A minibinder against the transcriptional repressor MprA

The target, MprA from Methanobrevibacter woesei: MKKAEDVIEETPFLITHIISIHKTHDIFLNKFIKESGIKPSQYYMLLYLNENKDFNQSEIAACCLMDRCGVSRAFKEFEEKGIITREISKESKREYDVSLTEKGQKIVDFLLSKEFEWEEEICDNFDIDSDELHRIMAQFSRLSVDFNKKRYSKK

The starting binder, of 86 residues: SPSYLIDAAEEIDVNDDDDVDELDEITLEALNSDDGPIGFRVLIISGLKSMKRAIGIFRLQANPKIAKRLNEYRKEWKREKHGEKK

A model of the two together, with the target as the first chain:
Amino acid sequence: MKKAEDVIEETPFLITHIISIHKTHDIFLNKFIKESGIKPSQYYMLLYLNENKDFNQSEIAACCLMDRCGVSRAFKEFEEKGIITREISKESKREYDVSLTEKGQKIVDFLLSKEFEWEEEICDNFDIDSDELHRIMAQFSRLSVDFNKKRYSKK
Amino acid sequence: SPSYLIDAAEEIDVNDDDDVDELDEITLEALNSDDGPIGFRVLIISGLKSMKRAIGIFRLQANPKIAKRLNEYRKEWKREKHGEKK
């Protein structure tokens, strides 16, 4: 019988590949997230914190699809594990100033490196430059937008 | 026959990290089976169910400041992997 990867090659609609790539990427990354001692939902929180010092807990909850209690529990766990530090904001006692520690930064750097290794490993197996693949996919996306705008623009 | 994995994947409503783990294990079992059509079907079902939780990473990239920093990180990472060998 054919394997799943062989059936994928026979798939008639291009758009279906986005779903299979998304899910297999999720599985790959989730294994490394668990190895880092955190949960998949917590990884996105760390990415937000790494790039946005001004985020409050409500903004993080909205971005991570968590309630405020879930965010609060994750922050407490991160403090206990030495991943973040928290201080009550000088500007508002209802908010925290949150910072990644050196340990937290190393987790983020490791997981981001796995994101990019995933792309490079796939591209290397097919002798494709990952920057060229990015360009092709971006162009495909732009054309898709353009087709909709041309077809469904109000005149 | 791994067809029971289709029903297992269909029954999961992905709400927390434990649900993610369960769906990932079902999907891997289906992908490793000798029944390619069932493996592919489970992969698509699980992929669609997982899209709900992908919103976080997509919102990150919709912020231009964050997207710029992640792109800079990617370029630096590639340079270190390729440019420092002798």

The site was largely helical. The binder's second and third helices lay along the target's N-terminal stretch, including Val7, Ile19, His22 and Lys23, and the third continued toward target Tyr44, Tyr48 and Leu65. The fourth helix met target Leu112 and Phe116 and the acidic residues around them. All structures and binding effects here were computed, not measured, and may be mistaken.

1. The mutant with glutamate in place of Asp21 probably bound as strongly as the starting design. In the second helix, either acid formed a salt bridge with target Lys34, although the longer one lost the accompanying packing. The starting design remained the current lead.

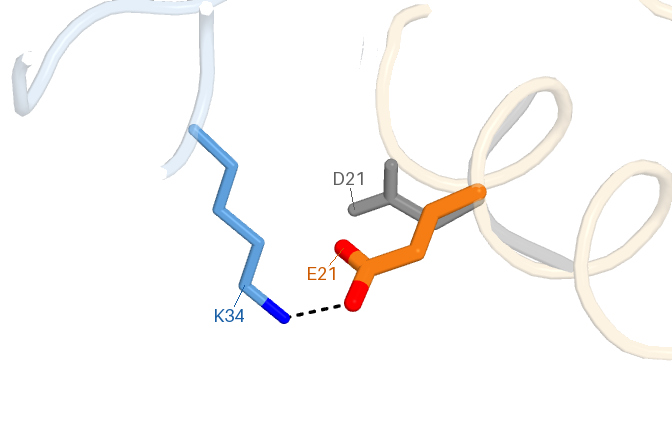
Glutamate in place of binder Asp21 beside target Lys34, with the old side chain gray, the new one orange and the target's residues blue. Each close-up shows one of several predicted models, with close polar atoms joined by dashes; the description keeps to bonds found in a majority of the models.

2. With isoleucine in place of Leu28 and arginine in place of Ser50, predicted engagement with the target was impaired. Isoleucine kept leucine's contact with target Ile27. In the third helix, arginine gave up serine's hydrogen bond to target Lys23 for packing on target His22 and a salt bridge with Asp26. The lost hydrogen bond may have mattered, but neither mutation was tested alone, and both were dropped.

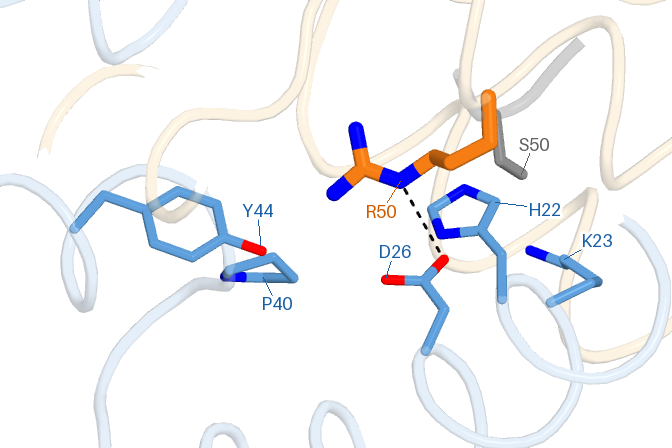
Arginine in place of binder Ser50, with target His22, Lys23 and Asp26.

3. Introduced into the current lead, alanine in place of Ser46 produced a predicted gain in binding. Both residues packed against target Lys23 from the third helix, so the contacts offered no clear explanation. Possibly a hydroxyl was unwelcome beside the hydrocarbon part of the lysine. This mutant became the current lead.

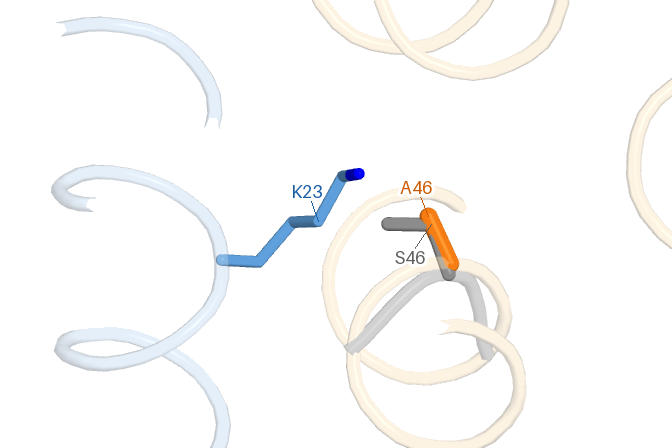
Alanine in place of binder Ser46, with target Lys23.

4. Valine in place of Phe40, together with alanine in place of Arg74, probably meant a loss in affinity. Valine, in the third helix, kept target Val7 and Ile8 and gained Ala4, but no longer reached Thr16. Alanine, in the fourth, still touched target Phe116 but forfeited arginine's salt bridges to Glu119 and Asp131, hydrogen bond to Ser130 and packing on His134. Either truncation could have been responsible, and neither was kept.

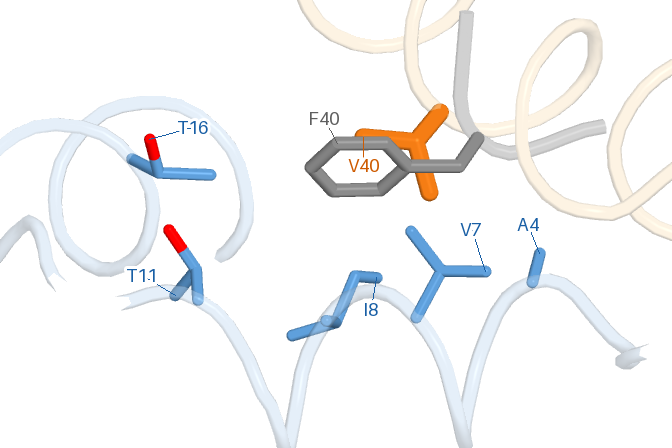
Valine in place of binder Phe40, with target Ala4, Val7, Ile8, Thr11 and Thr16.

5. With glutamate in place of both Asp17 and Gly47, the modelled grip on the target loosened greatly, and no reliable bound arrangement emerged. Asp17, in the second helix, had hydrogen-bonded to the backbone and side chain of target Ser41, a geometry that a longer acid might miss. Gly47, in the third, had lain near target Ile19, His22 and Lys23, perhaps with no room for a side chain. The pair was discarded with these explanations unresolved.

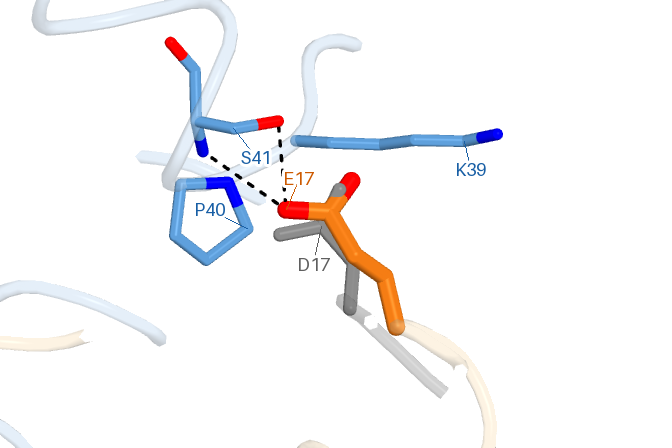
Glutamate in place of binder Asp17, with target Lys39, Pro40 and Ser41.

6. The mutant with glutamate in place of Leu48 was predicted to bind about as strongly as the current lead. Leucine had packed on target Ile19 from the third helix, whereas glutamate only grazed it. That hydrophobic contact seemed dispensable, though salt bridges also shifted elsewhere. Leucine stayed.

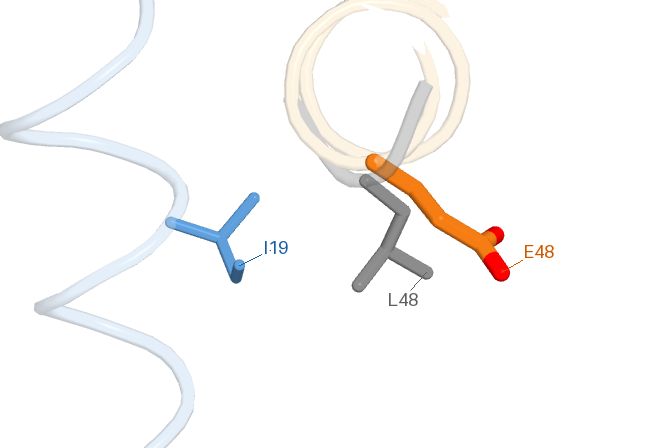
Glutamate in place of binder Leu48, with target Ile19.

7. When the binder took on leucine in place of Ile55, its engagement was likely preserved. Isoleucine, in the third helix, had packed on target Leu65, while its isomer found no lasting partner. The contact apparently contributed little, and the current lead was unchanged.

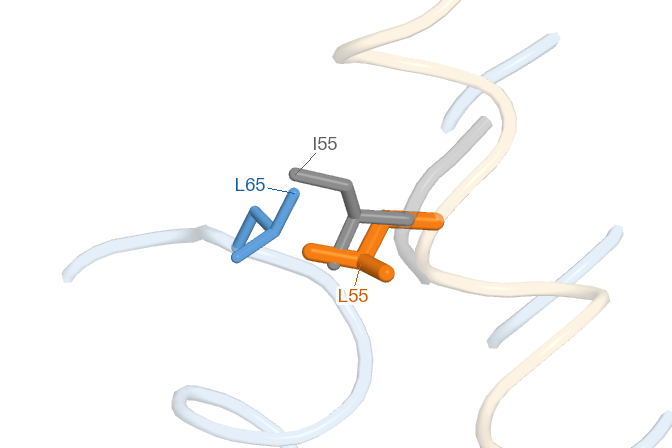
Leucine in place of binder Ile55, with target Leu65.

8. Glutamate in place of Ile55 and phenylalanine in place of Lys81 together produced a computed gain in binding. Glutamate still packed on target Leu65. Near the end of the fourth helix, phenylalanine lay against target Glu120, which lysine had only brushed, and binder Lys78 and His82 also engaged that residue. This cluster may have outweighed the loss of two salt bridges, from binder Asp34 and Arg74, though neither mutation could be credited alone. Both entered the current lead.

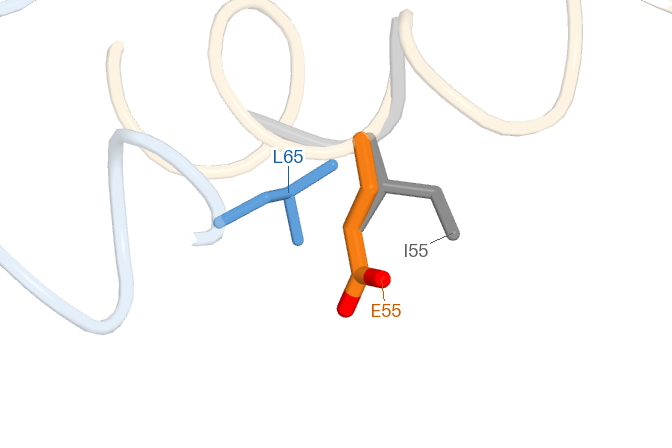
Glutamate in place of binder Ile55, with target Leu65.

9. Valine in place of Leu31 probably made no real difference to affinity. From the second helix, valine packed on target Ala4, which leucine had scarcely reached. So small a contact presumably added little, and the mutation was not retained.

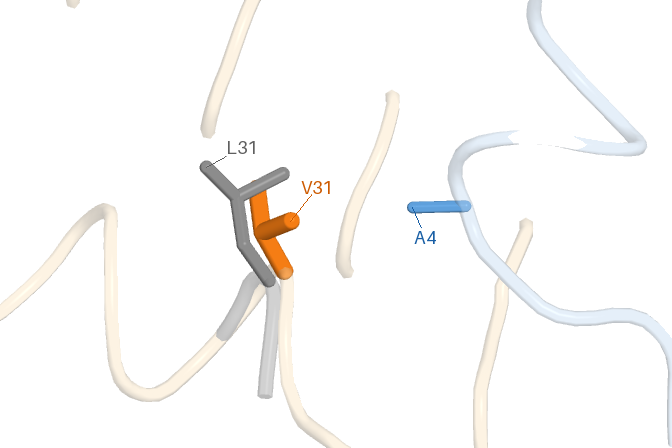
Valine in place of binder Leu31, with target Ala4.

10. With tyrosine in place of Gly56 and histidine in place of Arg59, the predicted grip loosened. In the third helix, tyrosine added packing on target Tyr44, but histidine only skimmed target Tyr48 and Cys63, where arginine had packed on the cysteine. Binder Tyr73 also lost its hydrogen bond to target Asp109. The ring at 56 may have been too bulky, or the histidine too short; both were set aside.

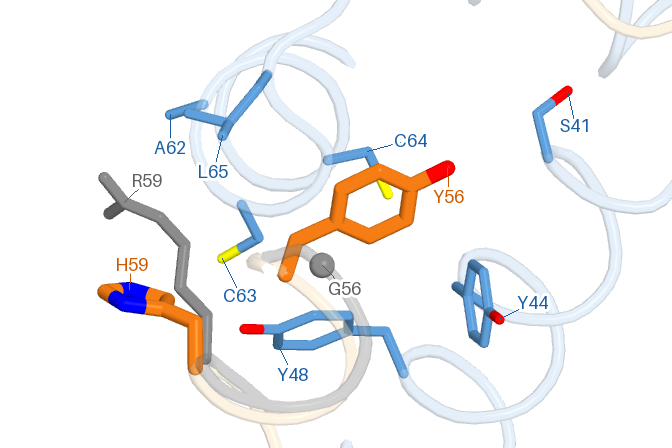
Tyrosine and histidine in place of binder Gly56 and Arg59, with target Tyr44, Tyr48, Cys63 and their neighbors.

11. The mutant with valine in place of Leu70 and glutamate in place of Lys78 probably bound far less strongly. In the fourth helix, valine kept target Leu112 and added Phe116. Lysine had formed salt bridges with target Asp129 and Asp131 and a hydrogen bond to Ser130; glutamate lost these and brought a negative charge close to Asp131. Repulsion was the likelier cause, although binder Ile66 and Arg69 also lost packing on target Glu51. Neither mutation was kept.

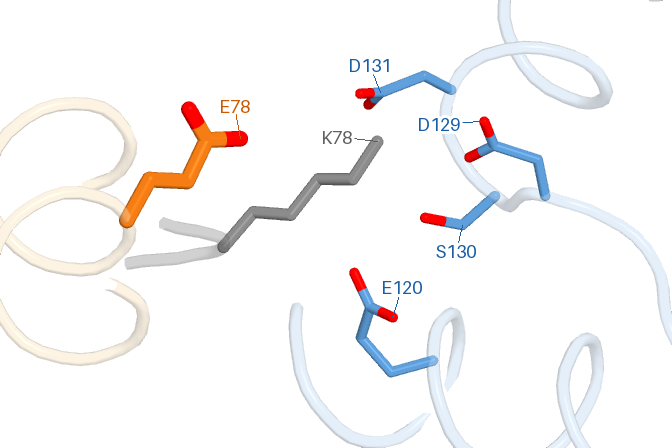
Glutamate in place of binder Lys78, with target Glu120, Asp129, Ser130 and Asp131.

12. With lysine in place of Ala54, predicted engagement was severely impaired, and the binder could not be placed on the target with confidence. Alanine, in the third helix, had made only glancing contact with target His22. A long, charged side chain may have crowded the interface or disturbed the binder's own packing. Alanine was retained.

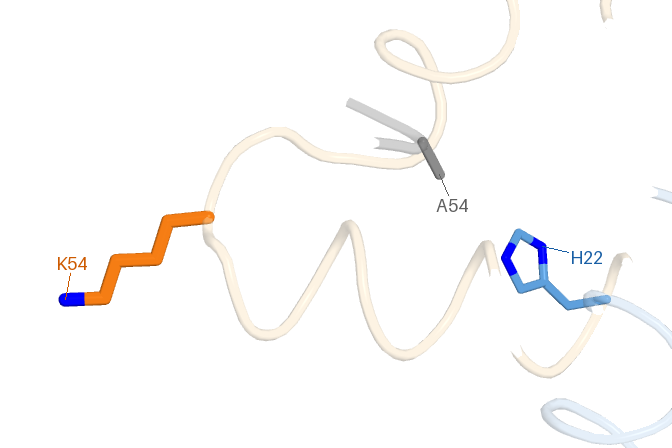
Lysine in place of binder Ala54, with the mutant laid onto the earlier design's pose beside target His22.

13. Introduced into the current lead, methionine in place of Ile44 produced a predicted loss in binding. It extended this third-helix position's packing from target Ile19 to Thr16 and Ser20, while the adjacent binder Leu43 lost target Ile8. The contacts did not readily explain the result; the compact, branched isoleucine may simply have fitted better, and it stayed.

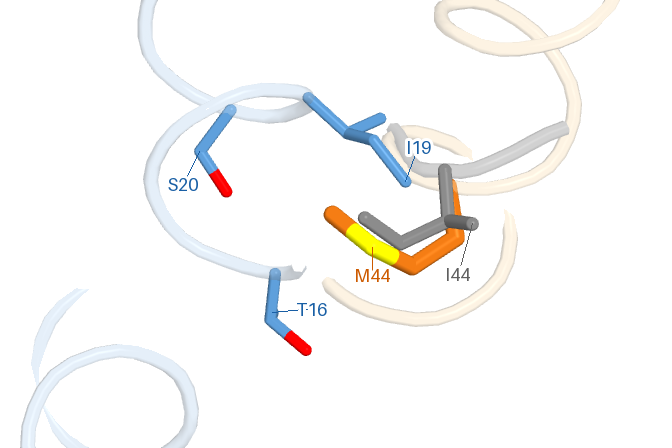
Methionine in place of binder Ile44, with target Thr16, Ile19 and Ser20.

14. Histidine in place of Trp77 probably left affinity much as it was. The smaller ring, in the fourth helix, lost target Glu120 but still packed on Ser113, Phe116 and Glu117. A new hydrogen bond to the backbone of target Ser113 perhaps compensated. The current lead kept tryptophan.

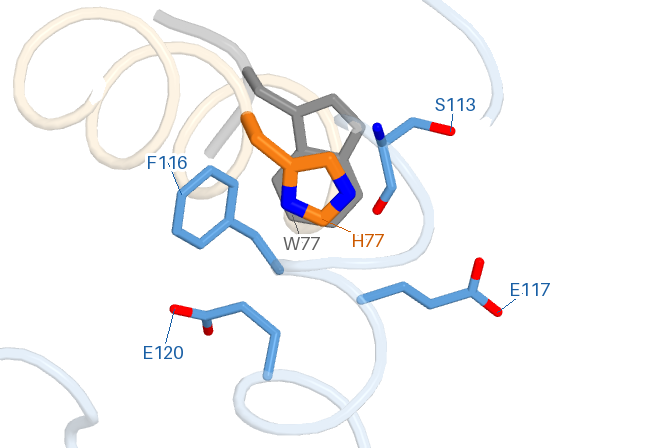
Histidine in place of binder Trp77, with target Ser113, Phe116, Glu117 and Glu120.

15. With proline in place of Gly56 and arginine in place of Tyr73, the modelled grip tightened. Glycine had hardly touched the target, whereas proline packed on target Tyr44 and Cys64 and made a backbone hydrogen bond to Tyr48. In the fourth helix, arginine preserved tyrosine's packing on target Leu112 and Phe116 and turned the hydrogen bond to Asp109 into a salt bridge. Either mutation could have helped, and both joined the current lead.

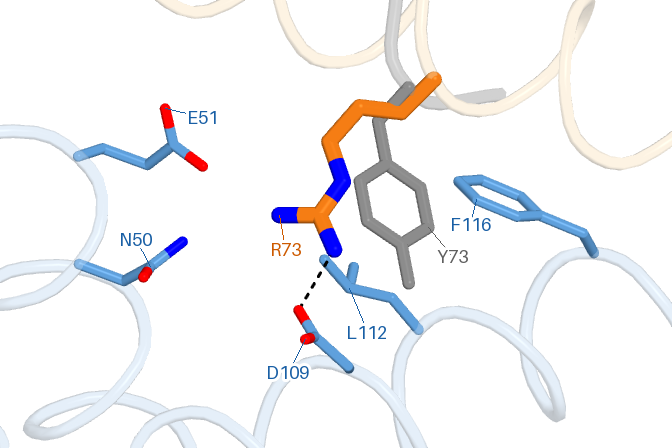
Arginine in place of binder Tyr73, with target Asp109, Leu112 and Phe116.

16. The mutant with glycine in place of Ala46 probably bound as strongly as the current lead. Contact with target Lys23 faded at this position, while binder Thr27 picked it up. The earlier predicted gain over serine may therefore have owed more to removing the hydroxyl than to alanine's packing. Alanine remained.

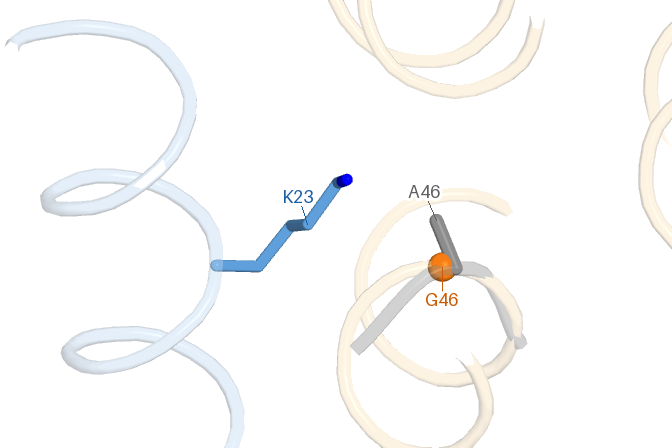
Glycine in place of binder Ala46, with target Lys23.

17. When the binder took on threonine in place of both Ser50 and Met51, its engagement was likely preserved. In the third helix, Thr50 kept the hydrogen bond to target Lys23, and Thr51 both packed on target His22, as methionine had, and hydrogen-bonded to it. The old roles appeared to be filled, but with no predicted advantage the pair was not adopted.

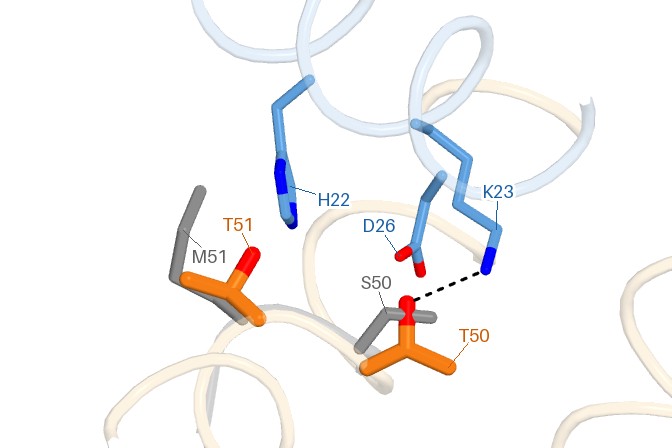
Threonine in place of binder Ser50 and Met51, with target His22, Lys23 and Asp26.

18. Arginine in place of Glu25 and tyrosine in place of Leu48 produced no net change in predicted binding. Neither residue at position 25, in the second helix, held a persistent contact with the target, and tyrosine packed on target Ile19 as leucine had. Both positions seemed tolerant, and the current lead stood.

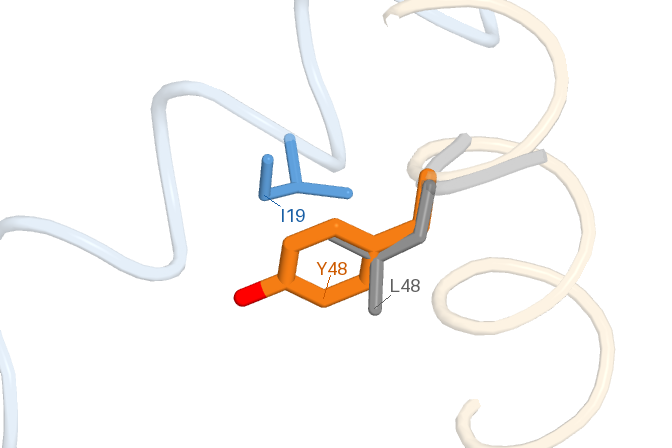
Tyrosine in place of binder Leu48, with target Ile19.

The best design overall was mutant 15, which carried Ala46, Glu55, Pro56, Arg73 and Phe81. It had a confidently modelled interface and was predicted to bind far better than the starting design.

Its sequence: SPSYLIDAAEEIDVNDDDDVDELDEITLEALNSDDGPIGFRVLIIAGLKSMKRAEPIFRLQANPKIAKRLNERRKEWKREFHGEKK

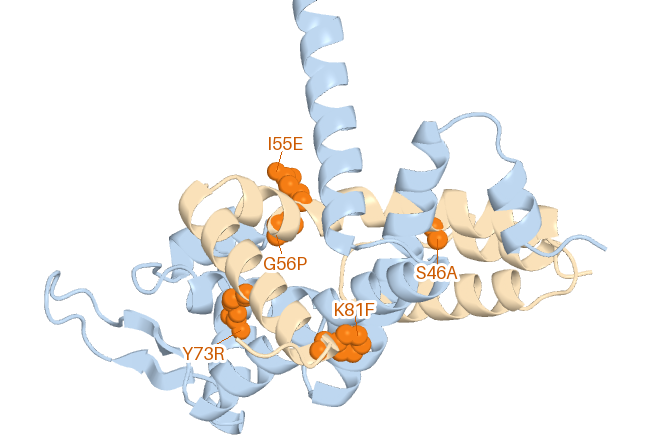
The final complex, with the target pale blue, the binder pale orange and the side chains that differ from the start as orange spheres.

The predictions favored a fourth helix that answered the target's acidic surface with positive charge: binder Arg73 toward target Asp109, Arg74 toward Asp131, and Lys78 toward Asp129 and Asp131. Alongside these, a ring at binder position 77, either tryptophan or histidine, covered target Phe116, and Phe81 rested on target Glu120. In the third helix, they favored Phe40 and Ile44 against the target's N-terminal hydrophobic residues, alanine or glycine at 46, a small hydroxyl-bearing residue at 50 for target Lys23, and Pro56 beside target Tyr44. Binder Asp17 held target Ser41 from the second helix. Several of these preferences rested on paired mutations and were correspondingly less certain.

Binder positions 21, 25, 31, 48 and 55 tolerated the substitutions tried. The predictions argued directly against lysine at 54 and methionine at 44 and, from paired mutations, against an acid at 78, glutamates at 17 and 47, and trimming Phe40 and Arg74. Additional contacts alone did not ensure stronger predicted binding; the favored side chains appeared to match both the local charge and the space available.